Interviewer: The target is a methyl-accepting chemotaxis protein from Lysobacter, possibly just one domain of it: MNDTATTAPRINAGVKDLHKALIAQQQALVDRLNRVRSSDEADALVREMHEINFRVMTCGSLLFKQTSAQIDTQVESVIAATGDLESAIASATRIAAVIKAASKFLGLVDKVLDKIKLA

The starting binder is a nanobody: ELQLVESGGGLVQAGGSLTVSCAASGDLSYLISMGWSRQAPGKERELVAEIYLDILTLYADTVKGRFTISRDNAKNTLYLQMNSLKPEDTAMYYCAAKLFRNGEETTHWGQGTQVTVSG

Predicted structure:
């Protein structure tokens, strides 16, 4: 009786989708960086890009984490909010508002990442 | 442990050209920008040119069209090509790197290279 249990790690679809959402936010900041004309604004945008990149790397480390349906639902809710935040980032006229929107999204991401780490 | 070493300064005639270099060693993983600043005798240090993640370059108005900043990532070397040099370009030229590490921005400076434009 040598039953081979299926223990191969599977990619967590919610974490993968969150990873893609973070990369989309980073691209939105790159697009804004191309249009700034001041060092202070460029500094602020690139600092925010590093904050996002940290969460991109964290998602990468959690791609195979198995999570409950409750956690999966919370991840889906954060992902569902990204479209409105991406639109706000794209349409905002001031860099401070762009950074505020991106940081608000990262706050939501951090809450779900903390739960994923503990699973 | 990040070190910046400038080279390539010297004496040049007005209307001439010169390239200064900045060799970076150490960890540049969280780089915001690299750039050149200059300080003429009796004057405050002023920003000359900055490059953000190979995405955005910014120049002081006084050097636009004459100076070109570039970075060779494989060699971790920053360049400033200076053309159509004027006596008012005479200054000590400093390389700088801005990093965002552990939630904080830091700026690292080289020791400078002297550029003297005669005539």
């Amino acid at each position: 009786m040598n039953d081979t249990a299926t223990t191969a790690p599977r990619i967590n679809a919610g974490v993968k989708d969150l990873h893609k959402a973070l990369i989309a936010q980073q691209q939105a900041l790159v697009d804004r960086l191309n249009r700034v004309r001041s060092s202070d604004e460029a500094d602020a945008l690139v600092r925010e890009m590093h904050e996002i990149n940290f969460r991109v790397m964290t998602c990468g480390s959690l791609l195979f984490k198995q999570t409950s349906a409750q956690i999966d639902t919370q991840v889906e809710s954060v992902i569902a909010a990204t479209g409105d935040l991406e639109s706000a980032i794209a349409s905002a006229t001031r860099i401070a508002a762009v950074i505020k929107a991106a940081s608000k999204f990262l706050g939501l991401v951090d809450k779900v990442l903390d739960k994923i780490k503990l699973a | 442990e990040l070190q910046l070493v400038e080279s390539g300064g010297g004496l040049v005639q007005a209307g001439g050209s010169l390239t200064v270099s900045c060799a970076a060693s150490g960890d540049l993983s969280y780089l915001i920008s690299m750039g050149w600043s200059r300080q003429a005798p009796g004057k405050e240090r002023e920003l000359v040119a900055e490059i953000y993640l190979d995405i955005l370059t910014l120049y002081a108005d006084t050097v636009k069209g004459r100076f070109t900043i570039s970075r060779d990532n494989a060699k971790n070397t920053l360049y400033l090509q200076m053309n159509s040099l004027k006596p008012e370009d005479t200054a000590m030229y400093y390389c700088a790197a801005k990093l965002f590490r552990n939630g904080e921005e830091t700026t690292h400076w080289g020791q400078g290279t002297q550029v003297t434009v005669s005539g």

Where do they meet?

Designer: On a mostly helical surface. With each chain numbered sequentially rather than by an antibody scheme, the binder's CDR1 loop lies against target V46, R47 and H50. CDR2 reaches from target V30 and L33, across a loop containing R37 and S38, to S39, A42, D43 and V46. CDR3 faces target D43, R47, H50 and E51. All structures and outcomes here are computed, and only experiments could confirm them.

Interviewer: The first round is K to G at position 98. What does that lysine touch?

Designer: It forms a salt bridge from CDR3 to target D43. The glycine variant is predicted to bind far more weakly, so the starting design remains the current lead. No reliable pose emerges, but losing the positive partner for D43 is a likely cause.

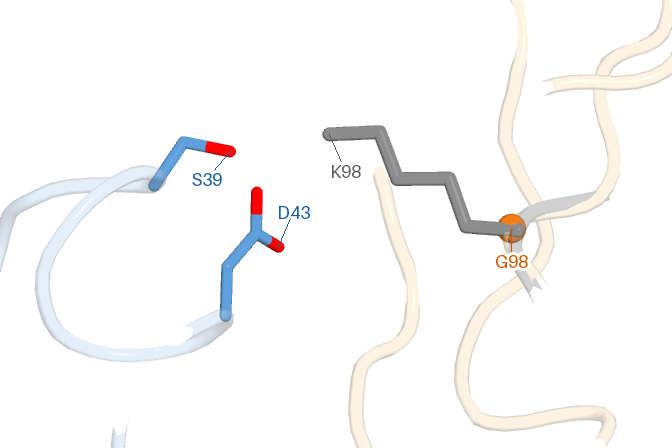
K to G at position 98, laid onto the earlier pose near target S39 and D43, with the old side chain gray, the new one orange and target residues blue. Only one of the repeated predictions is pictured each time, with dashes for its possible hydrogen bonds; the text follows the consensus of the predictions, so the two can differ.

Interviewer: What about E to D at position 105?

Designer: This CDR3 glutamate makes a salt bridge with target R47 while sitting near the like charge of target D43. The change is computed to be strongly favorable and is carried forward. Aspartate keeps both relationships and also packs against R47. Elsewhere, binder Y30, L53 and K98 gain packing on target H50, M49 and D43, respectively. The shorter side chain may let the surfaces settle closer together.

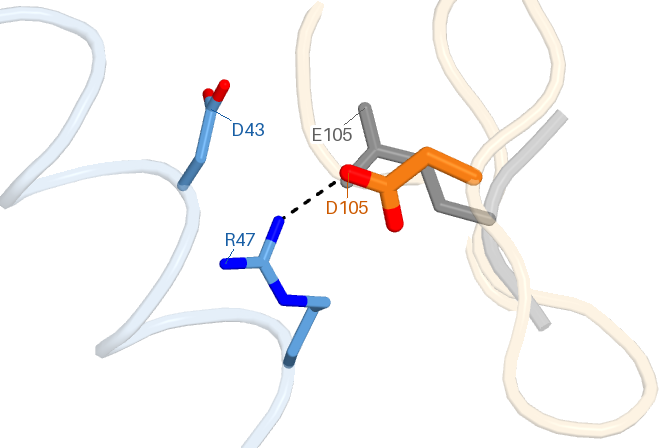
E to D at position 105, with target D43 and R47.

Interviewer: And F to Y at position 100?

Designer: The phenylalanine, also in CDR3, rests against target R47, H50 and E51. With tyrosine the design is predicted to bind more tightly, and it becomes the current lead. The ring keeps those neighbors and adds a hydrogen bond to E51. That bond plausibly explains the gain, even though binder Y30 and L53 lose their newly acquired packing.

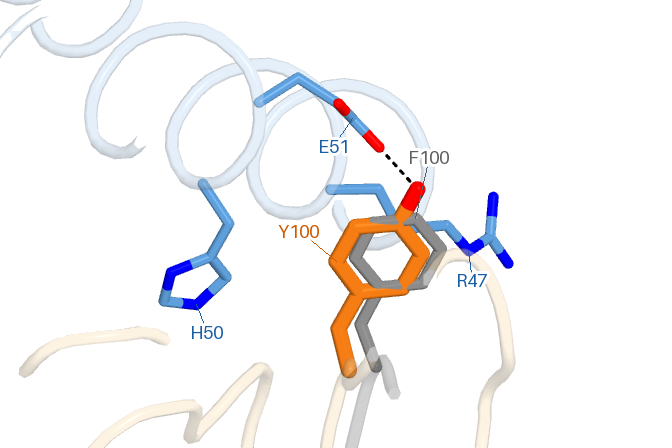
F to Y at position 100, with target R47, H50 and E51.

Interviewer: How does I to Y at position 32 fare?

Designer: In the current lead, this CDR1 isoleucine touches target D43 and V46. Tyrosine is inferior by the score and is not kept. It touches the same residues, and binder Y52 and K98 gain hydrogen bonds to target S39, but the backbone hydrogen bonds from binder Y30 and L31 to target H50 disappear. The larger ring probably displaces that stretch of CDR1.

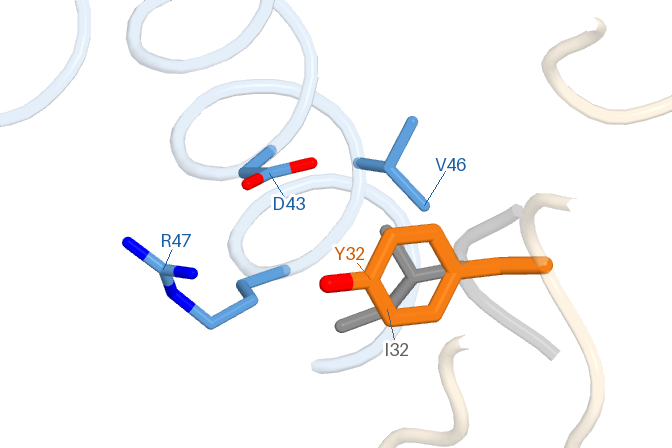
I to Y at position 32, with target D43, V46 and R47.

Interviewer: What happens with L to F at position 58?

Designer: The leucine, in CDR2, lies against target R37, S38 and S39. The change is predicted to be deleterious, so leucine stays. Phenylalanine trades R37 for target A42, and binder L53 picks up target L33. However, hydrogen bonds are lost from binder E50 to target S39 and from binder Y52 to target D43. That may outweigh any relief from E50 no longer sitting near the negative charge of D43.

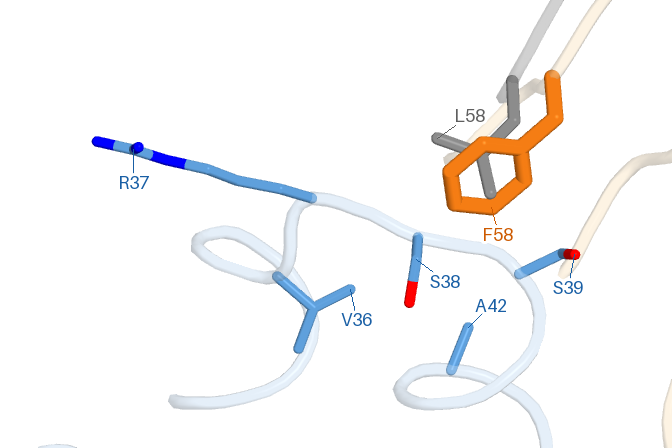
L to F at position 58, with target V36, R37, S38, S39 and A42.

Interviewer: Next is K to L at position 98.

Designer: Here the lysine both packs against target D43 and forms a salt bridge with it. Leucine is computed to be highly unfavorable and is dropped, with no trustworthy pose to inspect. Taken with glycine, this suggests that the position needs the charge, and that hydrocarbon bulk cannot replace it.

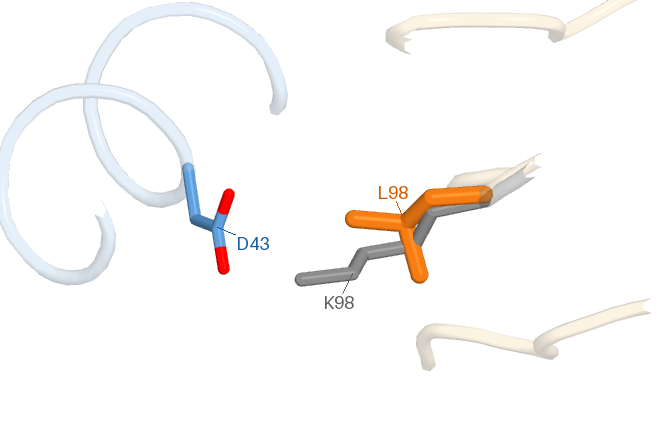
K to L at position 98, laid onto the earlier pose near target D43.

Interviewer: And L to Q at position 58?

Designer: The leucine still covers target R37 through S39. This variant is predicted to bind much more weakly, and the current lead stands. Its placement is too uncertain to read contacts from. One possibility is that a flexible, polar amide is a poor substitute for compact, nonpolar packing.

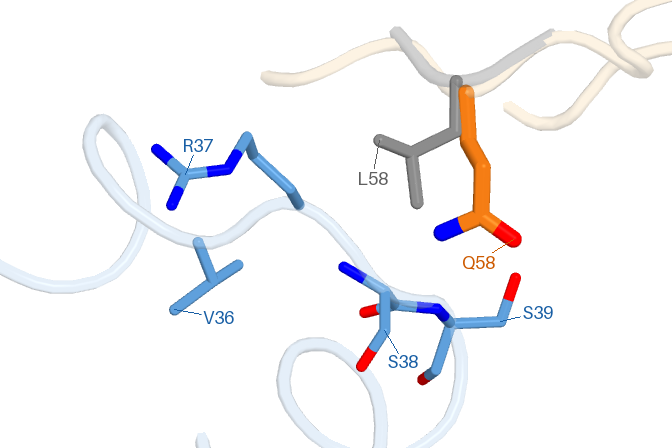
L to Q at position 58, laid onto the earlier pose near target V36, R37, S38 and S39.

Interviewer: What does S to K at position 33 do?

Designer: This CDR1 serine has no consistent contact with the target. Lysine is predicted to be beneficial and joins D105 and Y100 in the current lead. It reaches target S39 with a hydrogen bond and target D43 with a salt bridge. Binder E50 is no longer close to D43, binder Y30 regains packing on target H50, and binder L58 lets go of target S38. The likely benefit is added positive charge where acidic groups from both proteins gather.

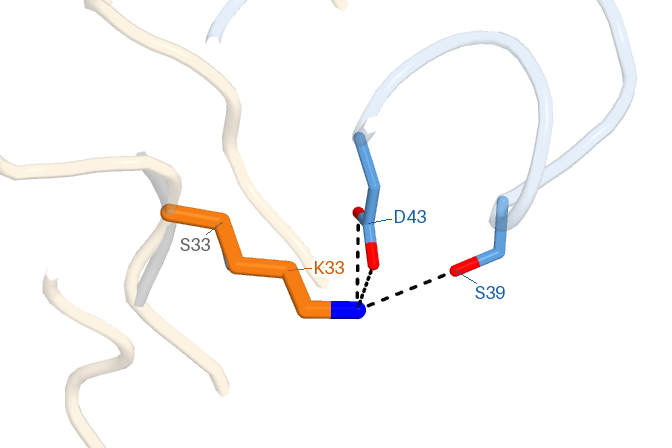
S to K at position 33, with target S39 and D43.

Interviewer: How about L to K at position 58?

Designer: The leucine now touches target R37 and S39. By the score, lysine is inferior, so it is set aside. It hydrogen bonds to the R37 backbone and lies along target S38 and S39, so the contacts alone don't explain the loss. With the phenylalanine and glutamine results, it suggests a preference for a medium-sized, nonpolar side chain.

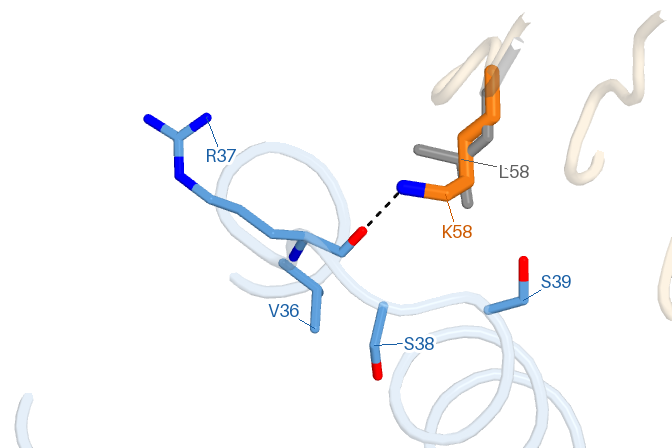
L to K at position 58, with target V36, R37, S38 and S39.

Interviewer: The next round is Y to P at position 52.

Designer: This CDR2 tyrosine hydrogen bonds to target S39, including its backbone, and to target D43, while packing against A42 and D43. Proline is computed to be unfavorable and is not adopted. It retains only the A42 contact, although binder K33 gains packing on D43. Proline probably covers too little of the surface, and it may also constrain the loop.

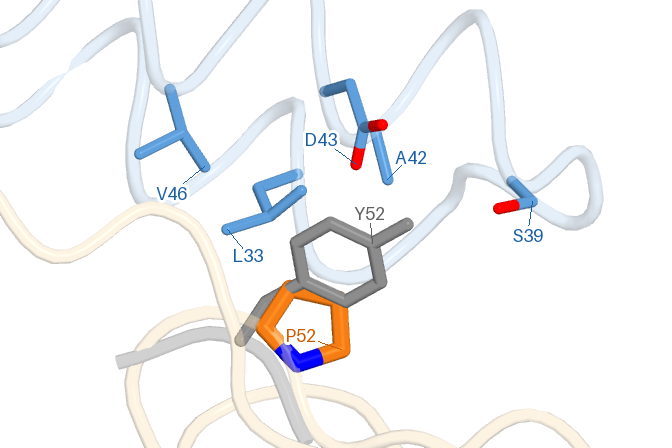
Y to P at position 52, with target L33, S39, A42, D43 and V46.

Interviewer: What about Y to N at position 30?

Designer: The tyrosine, in CDR1, leans on target H50 and makes a backbone hydrogen bond to it. The change is predicted to be roughly neutral, leaving the current lead in place. Asparagine still touches H50, but the hydrogen bond is gone. Apparently neither the ring nor that particular bond is essential.

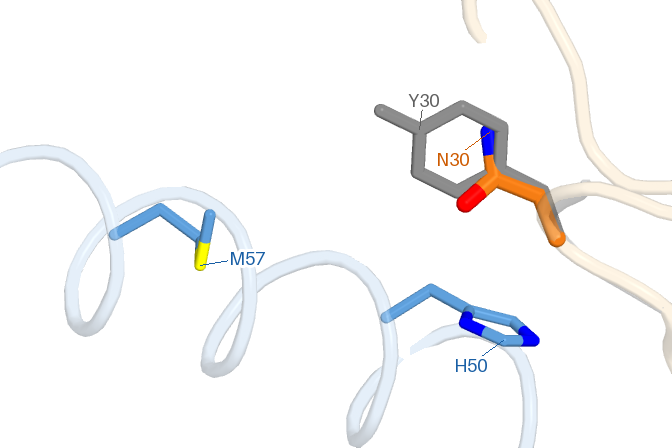
Y to N at position 30, with target H50 and M57.

Interviewer: And Y to G at position 100?

Designer: That tyrosine lies across target R47, H50 and E51 and hydrogen bonds to E51. The variant is predicted to bind more weakly, so tyrosine stays. Glycine makes no lasting contact, and binder Y30 loses its backbone bond to H50. Removing the ring presumably leaves this part of the helix uncovered.

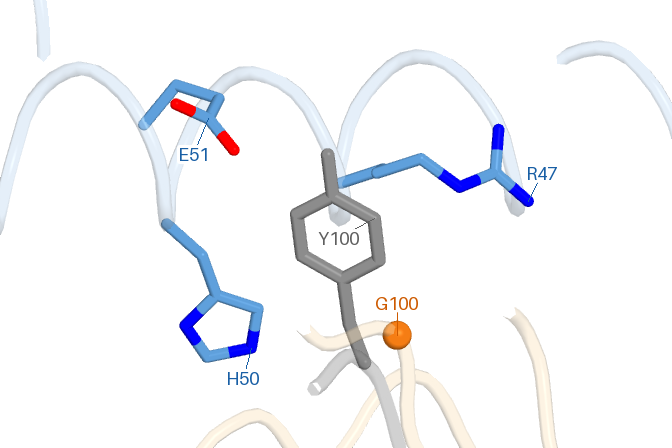
Y to G at position 100, with target R47, H50 and E51.

Interviewer: What comes of Y to N at position 52?

Designer: The tyrosine has its hydrogen bonds to target S39 and D43 and its packing on A42 and D43. Asparagine is far inferior by the score and is discarded. Only a hydrogen bond to D43 survives at this position. Binder K33 and L56 gain packing on target D43 and V36, respectively, and binder D105 is no longer near D43. None of that seems to make up for the missing ring.

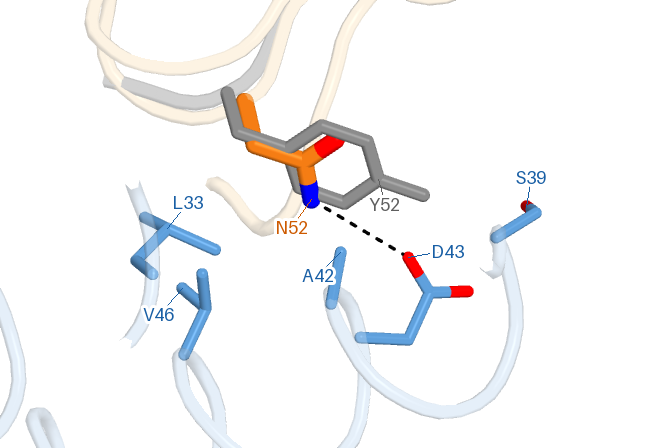
Y to N at position 52, with target L33, S39, A42, D43 and V46.

Interviewer: How does I to W at position 32 turn out?

Designer: The isoleucine now sits against target D43, V46 and R47. Tryptophan is predicted to be strongly deleterious, and isoleucine is retained. The new ring touches target H50 in place of R47. Binder Y30 and L31 lose their backbone bonds to H50, and Y30 loses its packing there too. As with tyrosine, extra bulk appears to pry CDR1 out of position.

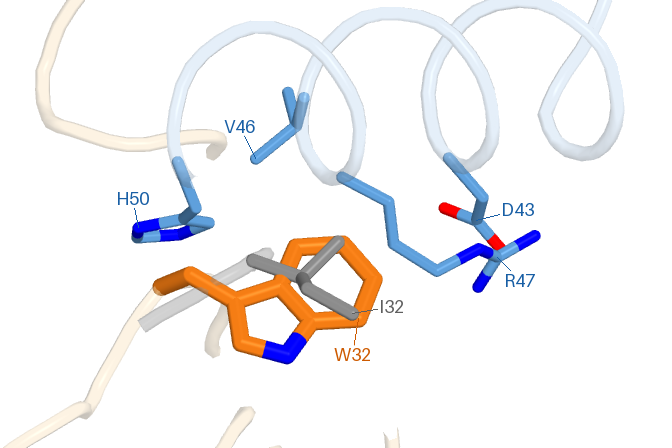
I to W at position 32, with target D43, V46, R47 and H50.

Interviewer: Next is Y to Q at position 100.

Designer: The ring spans target R47, H50 and E51, with its hydrogen bond to E51. Glutamine is computed to be unfavorable, so the current lead holds. It touches only R47. Like the glycine result, this points to the value of a broad aromatic face, which a polar chain does not supply.

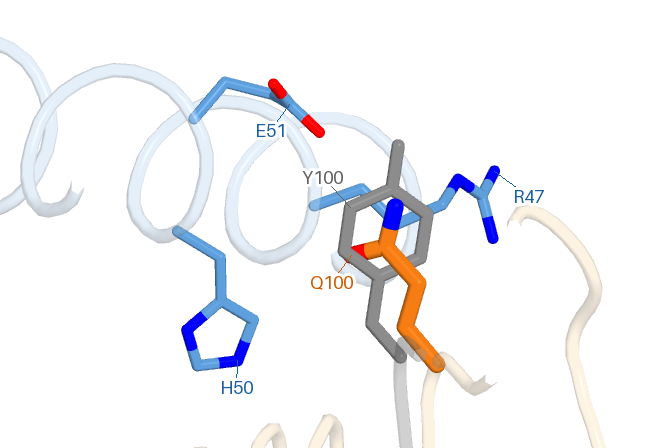
Y to Q at position 100, with target R47, H50 and E51.

Interviewer: And Y to F at position 52?

Designer: Again, the tyrosine bonds to target S39 and D43 and rests on A42 and D43. The two designs are about level by the score, and tyrosine is kept. Phenylalanine gives up the hydrogen bonds but packs against target S39, A42, D43 and V46. Set beside proline and asparagine, this implies that the ring matters more than the hydroxyl. Binder Y30 also loses its packing on target H50, at no evident net cost.

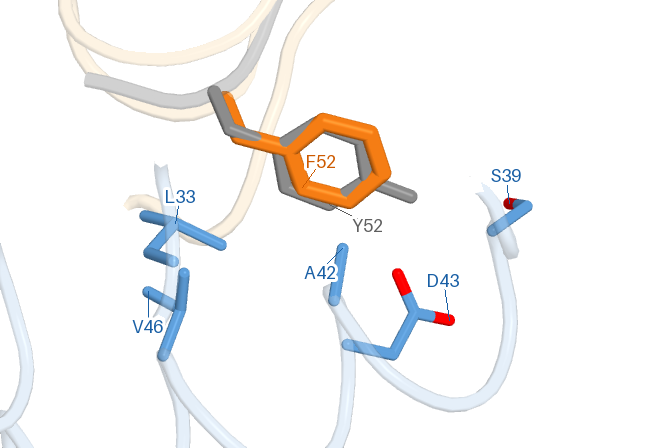
Y to F at position 52, with target L33, S39, A42, D43 and V46.

Interviewer: What about I to Y at position 55?

Designer: This CDR2 isoleucine contacts the nonpolar target residues V30 and L33. The change is predicted to be about neutral and is not carried forward. Tyrosine touches the same residues, which suggests that the patch has room for a ring but offers it nothing extra.

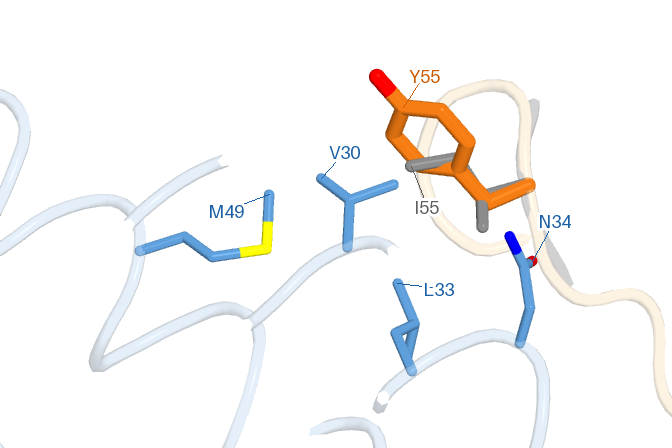
I to Y at position 55, with target V30, L33, N34 and M49.

Interviewer: Which design ranks highest overall?

Designer: The one combining E to D at position 105, F to Y at position 100 and S to K at position 33. It has a confidently modelled interface and is predicted to bind far more tightly than the start. Its sequence is: ELQLVESGGGLVQAGGSLTVSCAASGDLSYLIKMGWSRQAPGKERELVAEIYLDILTLYADTVKGRFTISRDNAKNTLYLQMNSLKPEDTAMYYCAAKLYRNGEDTTHWGQGTQVTVSG

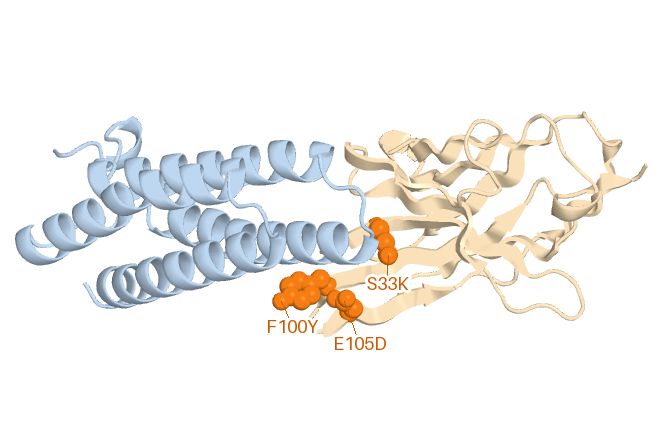
The whole final complex, with the target pale blue, the binder pale orange and the side chains that differ from the start as orange spheres.

Interviewer: So what does this target want from a binder?

Designer: The predictions favor matched charges: lysines at binder positions 98 and 33 for target D43, and a short acidic side chain at 105 for target R47. They favor aromatic rings on either side, with tyrosine or phenylalanine at binder position 52 over target A42 and D43, and tyrosine at 100 across target R47, H50 and E51. Medium-sized aliphatic residues do best among those tried at binder positions 32 and 58, while 30 and 55 each tolerate the alternative tested.

They argue against removing the charge at 98, giving up the ring at 52 or 100, and putting an aromatic, polar or positive side chain at 58. They also disfavor large rings at 32, which appear to cost the CDR1 backbone its hold on target H50.